The target is RNA polymerase subunit sigma-24 from unclassified Flavobacteriaceae.

Target sequence: MNKLTSEDFKMIYDNHFDNLRRYLYYRSGDQDLSADIAQNVFMKIWKKKIDISKGNIKSLLFKMGTDEFISNYRRLKIERDYVNSQDFKLVHETNDQNDFAEKKQKFEKALMTLTDKQRVALLMNKMEGLTYKEIAESLNLSQKAIEKRISLALSALKNNLNDL

Starting minibinder: MTEKEREIYRIFLKGVKEIKSLKSKKEKEEVAKETKEKIREIAKEVDPSWNDNIAFGLGELNILA

Predicted structure:
């Protein structure tokens, strides 16, 4: 049965929109595009009354967001940015003066040293709290593949972040 | 930064320093859990515009542990 009420939609939106938007931001470097893609995902769920029968809403949202991102970025700046524009972060240079901003910038630079596959798995797990199973469902991969990507991502990040 | 935002940052830095001084993964995870709980409690009183900073702090604690 199609069970999507306005109340269910609002709850899902309130609980997950920022998480999805932030994941897309860390993947793209583009605040406006990230918000647009996240909004498009939620609009699809609402307009099409997509069945959210409690299978795993996180897996679904992140799968839809990833698919929408790939569709919008197929021939876009992100593919080219992995090569050239580490210094060209679309939104970041104007951040407010606070101690978090410096640490956040260092973290974001370290993320860009990862392969796209490693970065995605790490963000979903460590930043947005998805389990390995949820990530595997979102990306249509085995849990073992996700475990390996996260392990490699953590190893690479330690070389860049934990310089004592 | 507001007073609550400064308090979150201090808790974060203390947690990071504590985790880096430990050798045991279990102890690191315990400190990370306690630090995140303190941050989340204060975050209830913080403007939502800070949510991305809070998520960064929670994420880094997860990675360090």
């Amino acid at each position: 049965m199609n069970k999507l009420t306005s109340e269910d939609f609002k709850m899902i939106y309130d609980n997950h929109f920022d998480n999805l938007r932030r994941y897309l931001y860390y993947r793209s470097g583009d605040q406006d595009l990230s918000a647009d893609i996240a909004q498009n995902v939620f609009m699809k769920i609402w307009k099409k009354k997509i069945d959210i029968s409690k299978g795993n809403i996180k897996s679904l949202l992140f799968k839809m967001g990833t698919d929408e991102f790939i569709s919008n970025y197929r021939r876009l700046k992100i593919e080219r940015d992995y090569v050239n524009s580490q210094d060209f972060k679309l939104v970041h240079e104007t951040n407010d003066q606070n101690d978090f901003a410096e640490k956040k910038q260092k973290f974001e630079k370290a993320l860009m040293t990862l392969t796209d596959k490693q970065r995605v798995a790490l963000l979903m797990n460590k930043m947005e709290g998805l389990t390995y199973k949820e990530i595997a469902e979102s990306l249509n991969l085995s849990q073992k593949a996700i475990e390996k990507r996260i392990s490699l991502a953590l190893s690479a990040l330690k070389n860049n972040l934990n310089d004592l | 930064m507001t007073e609550k935002e400064r308090e979150i940052y201090r808790i974060f830095l203390k947690g990071v320093k504590e985790i880096k001084s430990l050798k045991s993964k279990k102890e690191k995870e315990e400190v990370a859990k306690e630090t995140k709980e303190k941050i989340r409690e204060i975050a209830k009183e913080v403007d939502p515009s800070w949510n991305d900073n809070i998520a960064f702090g929670l994420g880094e604690l997860n990675i360090l542990a």

Every structure and outcome you will meet here is a computed prediction, with no binding measurement behind it.

## Variant 1: positions 9, 53 and 57

We begin by changing the binder at Tyr9→Glu/Asn53→Trp/Gly57→Ile, and the variant ranks far below the starting design, our baseline. Originally, Tyr9 lies against the target's Asp99 and Phe100, while Asn53 touches that phenylalanine and hydrogen-bonds to target Lys104. The variant cannot be placed reliably, so we can only infer why. Glutamate may repel Asp99, and the larger side chains may crowd Phe100.

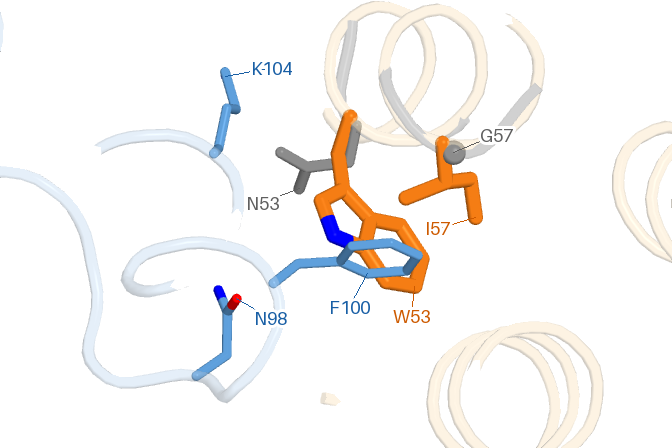
Asn53→Trp/Gly57→Ile overlaid on the baseline pose, with old side chains gray, new ones orange, and target Asn98, Phe100 and Lys104 blue. Each close-up shows one of several predicted models, with close polar atoms joined by dashes; the discussion ignores those that don't recur across predictions.

## Variant 2: positions 20 and 63

Lys20→Trp/Ile63→Phe brings a large predicted loss. In the baseline, binder Lys20 only grazes the target's C-terminal tail, but Ile63 nestles among target Phe107, Leu122, Lys126 and Leu154. A rigid ring may not fit where that branched side chain does. With no dependable pose, though, we cannot rule out the tryptophan as the cause.

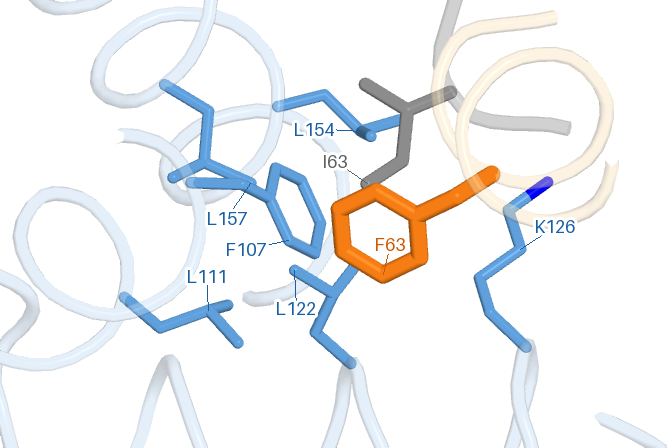
Ile63→Phe among target Phe107, Leu122, Lys126 and Leu154.

## Variant 3: positions 9, 56 and 59

With Tyr9→Trp/Phe56→Tyr/Gly59→Asn, predicted affinity falls sharply. Phe56, on the binder's third helix, rests against target Phe100, Lys103, Lys104 and Phe107, and binder Gly59 skims target Lys126 and Met127. Each replacement adds bulk, and the pose becomes uncertain. Crowding is plausible, but we cannot say where.

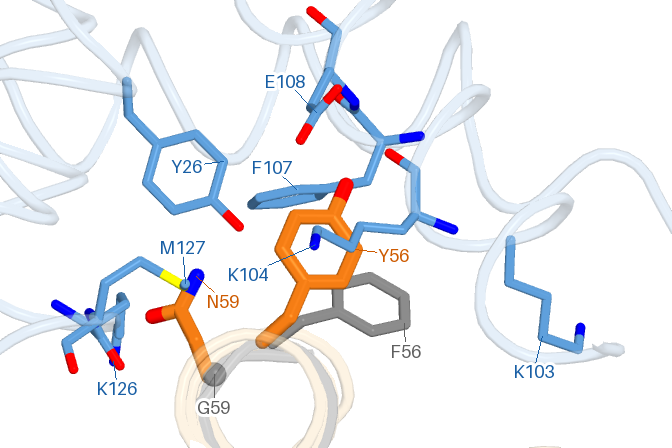
Phe56→Tyr/Gly59→Asn overlaid on the baseline pose, near target Lys104, Phe107, Lys126 and Met127.

## Variant 4: position 52

Now a single change, Asp52→Ser, which is predicted to impair binding severely. This aspartate on the binder's third helix forms salt bridges with target Arg21 and Arg22. Serine is shorter and uncharged, and with it no convincing complex emerges. Because nothing else changes, we can reasonably infer that the charge pairing helps anchor the binder.

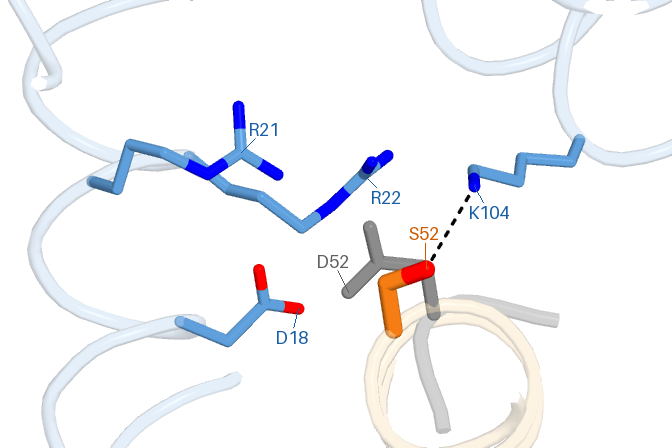
Asp52→Ser beside target Asp18, Arg21, Arg22 and Lys104.

## Variant 5: positions 9, 12 and 51

Tyr9→Leu/Phe12→Tyr/Asn51→Asp ranks far lower. On the binder's first helix, Tyr9 and Phe12 both meet target Phe100, while binder Asn51 brushes target Asp18 and Arg22. The variant's own contacts are unresolved. Perhaps it disturbs the aromatic cluster, or perhaps the new negative charge sits too near Asp18.

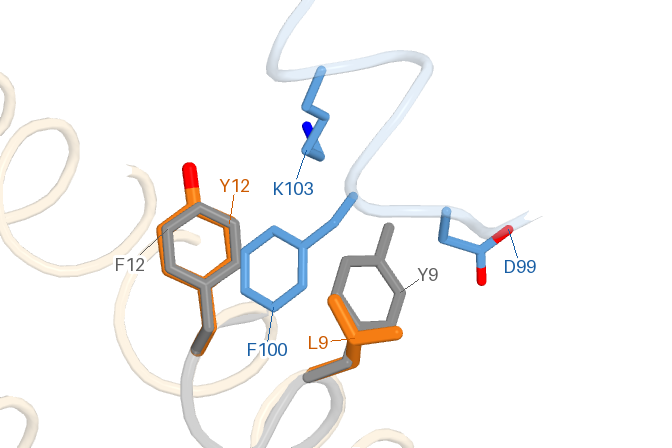
Tyr9→Leu/Phe12→Tyr overlaid on the baseline pose, with target Asp99, Phe100 and Lys103.

## Variant 6: positions 9, 51 and 55

For Tyr9→Met/Asn51→Tyr/Ala55→Glu, the predicted loss is large. Binder Ala55 sits against target Arg22, so you might expect glutamate to make a salt bridge, yet we get no trustworthy pose. There may be too little room for it, or the cost may come from removing the ring at binder position 9 or adding one at 51.

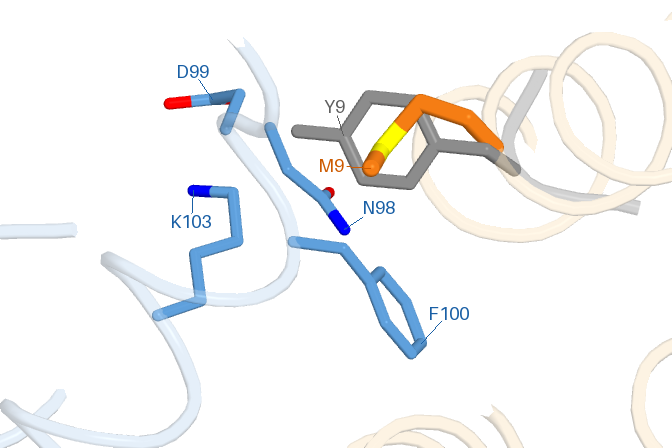
Tyr9→Met near target Asn98, Asp99, Phe100 and Lys103.

## Variant 7: positions 1 and 12

Met1→Pro/Phe12→Leu is predicted to improve binding and becomes our baseline. Locally, contact actually shrinks: proline gives up methionine's contact with target Asn98, and leucine only skims target Phe100 and Lys103.

Look farther away, however. Binder Lys20 now hydrogen-bonds to the backbone of target Leu161, binder Leu64 leans on that same leucine, and binder Glu60 forms a salt bridge with Lys103. The binder may be settling differently, though we cannot credit either change alone.

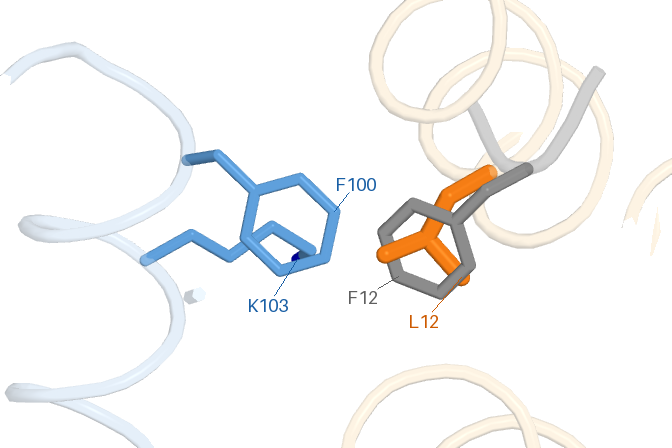
Phe12→Leu beside target Phe100 and Lys103.

## Variant 8: position 56

Predicted affinity rises with Phe56→Met, so we carry it forward. Methionine meets the same target residues as the ring it replaces: Phe100, Lys103, Lys104 and Phe107. Meanwhile, binder Leu12 makes fuller contact with Phe100. A flexible hydrophobic chain may adapt more easily to these aromatic rings and lysine stems, letting its neighbors settle.

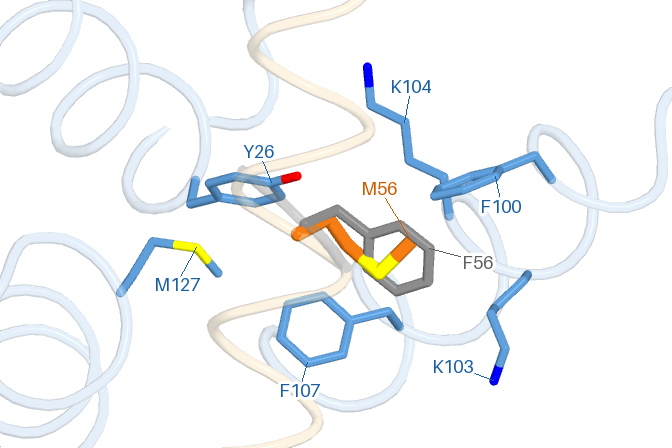
Phe56→Met among target Phe100, Lys103, Lys104 and Phe107.

## Variant 9: position 8

Ile8→Gln produces a large predicted loss. Binder Ile8 hardly reaches target Phe100, so interface contacts do not explain why the pose becomes unreliable. One possibility is that isoleucine helps hold the binder's own helices together, a job polar glutamine would do poorly.

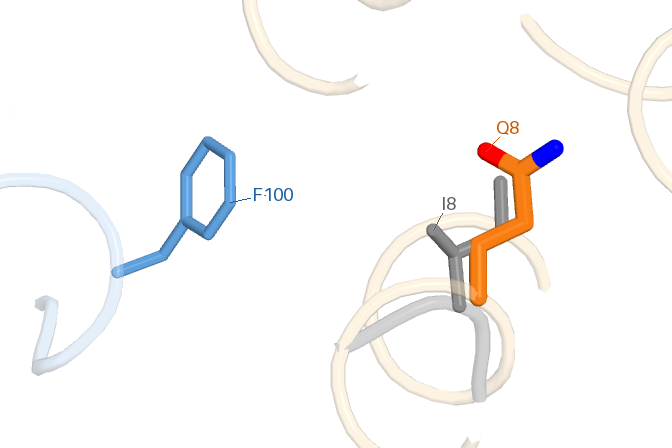
Ile8→Gln near target Phe100.

## Variant 10: positions 55 and 60

Next comes Ala55→Asp/Glu60→Gln, which ranks far below the baseline. Glutamine cannot keep Glu60's salt bridge to target Lys103. Aspartate, less comfortable in a helix than alanine, replaces a small nonpolar contact with target Arg22. Either could matter, and no reliable structure tells us which.

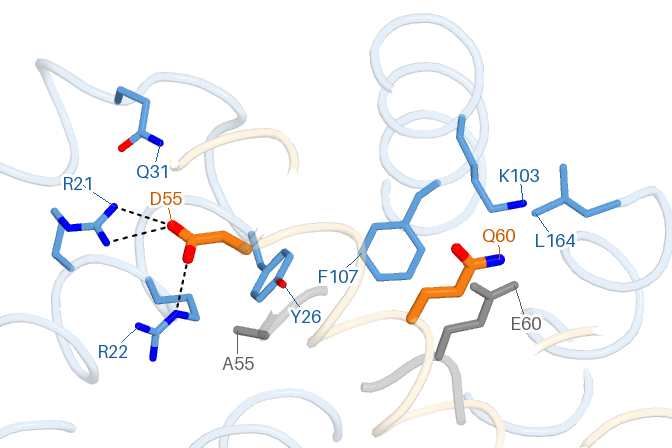
Ala55→Asp/Glu60→Gln with target Arg21, Arg22, Lys103 and Phe107.

## Variant 11: positions 55, 64 and 65

Ala55→Ile/Leu64→Met/Ala65→Leu is predicted to impair binding greatly. In the baseline, binder Leu64 contacts target Leu161, and the terminal Ala65 just reaches target Lys158. The variant has no well-defined placement. Every enlargement of Ala55 has now accompanied a large loss, suggesting limited room against target Arg22, although other changes always come along.

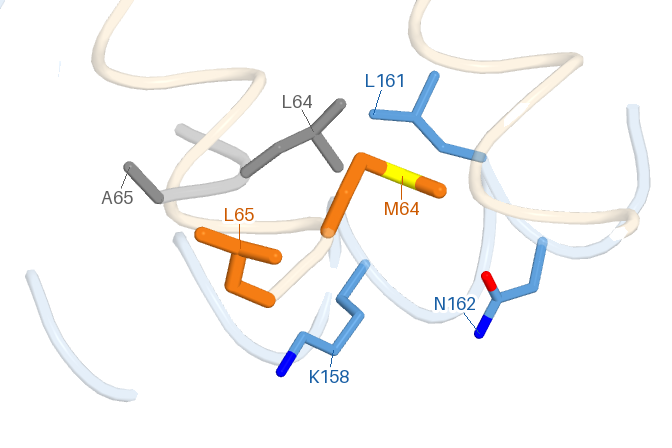
Leu64→Met/Ala65→Leu beside target Lys158, Leu161 and Asn162.

## Variant 12: position 60

With Glu60→Ile, predicted affinity is essentially unchanged, and we keep the baseline. The salt bridge to target Lys103 gives way to hydrophobic contacts with target Phe107 and Leu164, while binder Tyr9 and Leu12 lose touch with Lys103. This looks like an even trade, so the salt bridge seems dispensable when something takes its place.

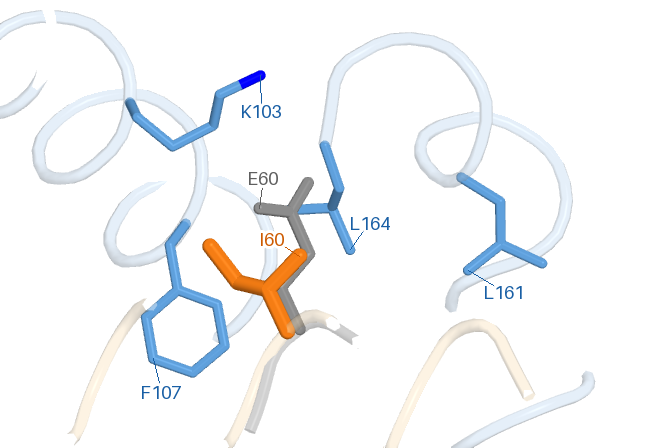
Glu60→Ile among target Lys103, Phe107, Leu161 and Leu164.

## Variant 13: positions 13, 52 and 65

Predicted affinity falls steeply for Leu13→Glu/Asp52→Asn/Ala65→Glu. Binder Leu13 and Ala65 lie at the fringe, near target Lys103 and Lys158 respectively. Asparagine keeps roughly the shape of Asp52 but lacks its charge for target Arg21 and Arg22. The uncertain pose echoes the serine result, though the new glutamates may contribute.

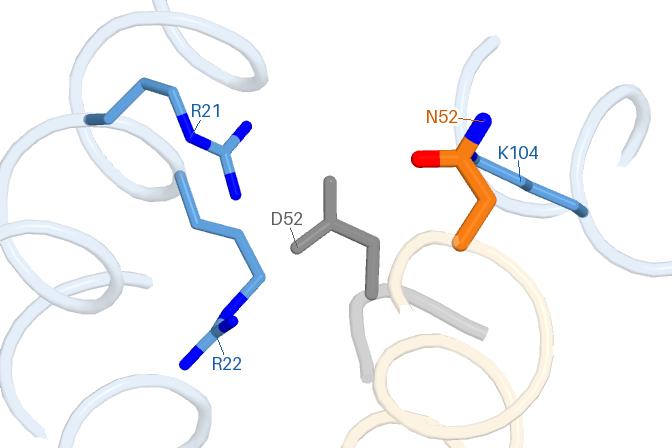
Asp52→Asn overlaid on the baseline pose, with target Arg21, Arg22 and Lys104.

## Variant 14: positions 1 and 60

Pro1→Met/Glu60→Ile gives a predicted gain, and both changes enter the baseline. Ile60 again exchanges the salt bridge for target Phe107 and Leu164. Where proline has no lasting contact, the restored Met1 reaches target Gln97 and Phe100. Binder Tyr9 also gains a hydrogen bond to target Asp99, while binder Leu12 loses its contacts.

Since Ile60 alone is neutral, this comparison points to Met1, at least when Ile60 is present. Remember that removing Met1 was part of an earlier gain: its value may depend on the surrounding design.

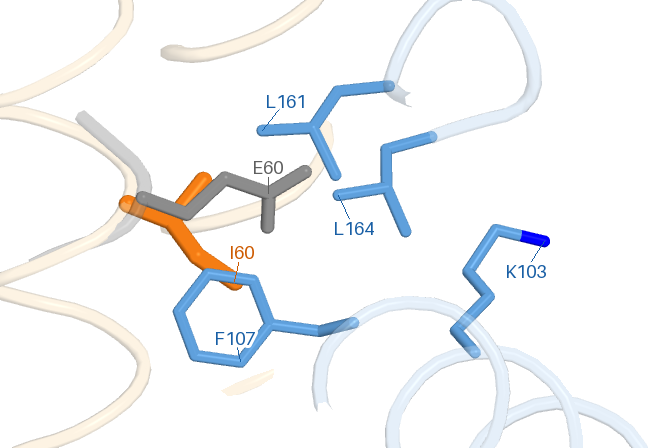
Glu60→Ile with target Lys103, Phe107, Leu161 and Leu164.

## Variant 15: positions 20 and 52

Lys20→Ser/Asp52→Ala ranks much lower. In the baseline, binder Lys20 hydrogen-bonds to the target backbone at Leu161, Asn162 and Leu164, a reach serine probably lacks. Alanine cannot form salt bridges with target Arg21 and Arg22. No credible pose remains, and given variant 4, losing Asp52 could be enough.

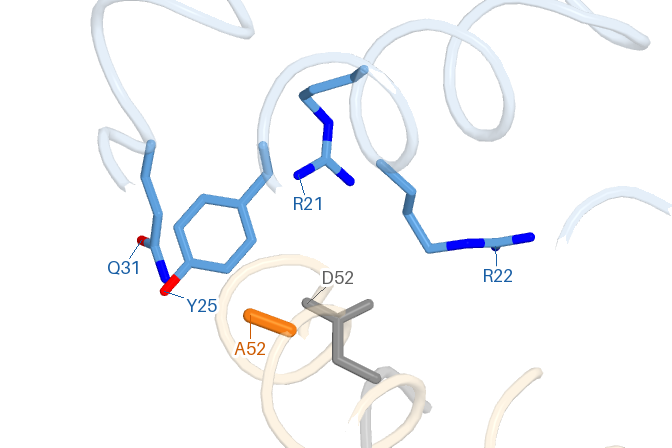
Asp52→Ala near target Arg21, Arg22, Tyr25 and Gln31.

## Variant 16: position 56

The reversal Met56→Phe ranks about level with the baseline, so methionine stays. Both side chains contact target Phe100, Lys104 and Phe107, although binder Ile63 loses its contact with target Leu157. Methionine's earlier advantage therefore appears to depend on context, and here either hydrophobic shape serves.

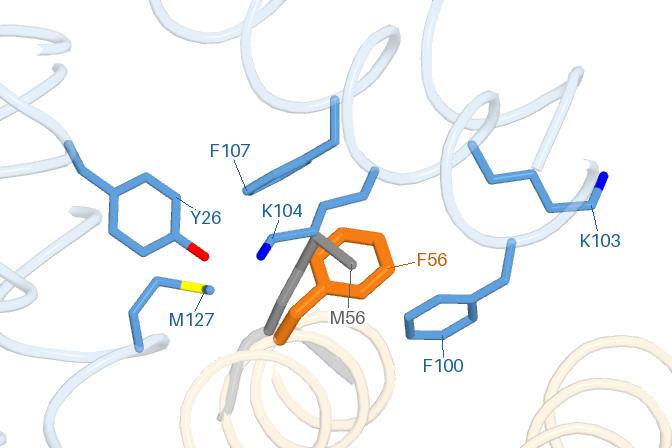
Met56→Phe among target Phe100, Lys104 and Phe107.

## Variant 17: positions 9 and 56

Tyr9→Trp/Met56→Tyr leaves predicted binding about the same, and we keep neither. Tryptophan gives up the hydrogen bond to target Asp99 but spreads across Asp99, Phe100 and Lys103. Tyrosine retains methionine's partners, and binder Ile63 trades target Leu157 for Leu161.

You saw both changes in variant 3. Their tolerance here casts suspicion on Gly59→Asn, although the baseline has also changed.

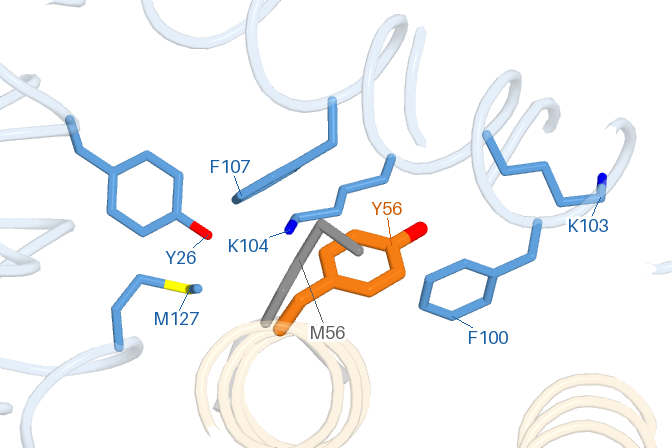
Met56→Tyr beside target Phe100, Lys103, Lys104 and Phe107.

## Variant 18: positions 12, 57 and 58

Leu12→Trp/Gly57→Leu/Leu58→Gln ranks higher, and we adopt all three. None of the old residues holds a steady contact with the target. Now Trp12 lies against target Lys103 and Leu57 against target Phe100, while Gln58 stays out of the interface. Binder Lys20 loses its hydrogen bond to target Leu161.

Covering the lysine's hydrocarbon stem and the phenylalanine ring plausibly outweighs that loss, and replacing glycine may steady the helix. We cannot separate these contributions.

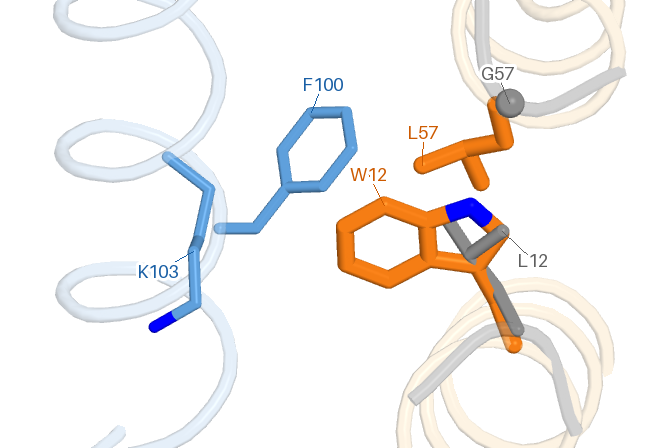
Leu12→Trp/Gly57→Leu with target Phe100 and Lys103.

## What this target wants

Variant 18 is our best design overall, ranking far above the start with a confidently predicted interface. Its net changes are Phe12→Trp/Phe56→Met/Gly57→Leu/Leu58→Gln/Glu60→Ile.

Final minibinder: MTEKEREIYRIWLKGVKEIKSLKSKKEKEEVAKETKEKIREIAKEVDPSWNDNIAMLQGILNILA

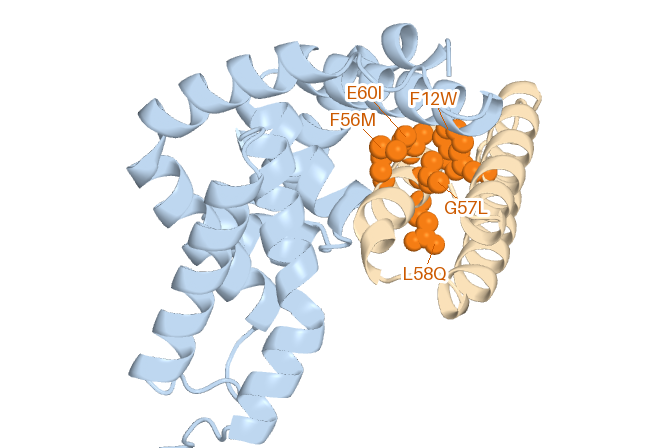
The final complex, with the target pale blue, the binder pale orange, and side chains that differ from the start as orange spheres.

So what do the predictions favor? First, hydrophobic coverage. Binder Tyr9, Trp50, Met56 and Leu57 gather around target Phe100, with binder Trp12 against target Lys103. Binder Ile60, Ile63 and Leu64 extend the surface over target Phe107 and the nearby leucines. Position 56 accepts methionine or an aromatic ring, and position 9 tolerates tryptophan in the later design.

Second, they favor polar anchors, most clearly a negative charge at binder position 52 facing target Arg21 and Arg22. Binder Asn53 hydrogen-bonds to target Lys104, and binder Lys20 and Asn62 to the target backbone. Near the binder's N-terminus, Met1 and Arg10 engage target Asp96.

Finally, they argue against neutralizing binder Asp52 or making Ile8 polar. Less certainly, because those changes never come alone, they favor keeping Ala55 and Gly59 small and avoiding an aromatic ring in place of Ile63.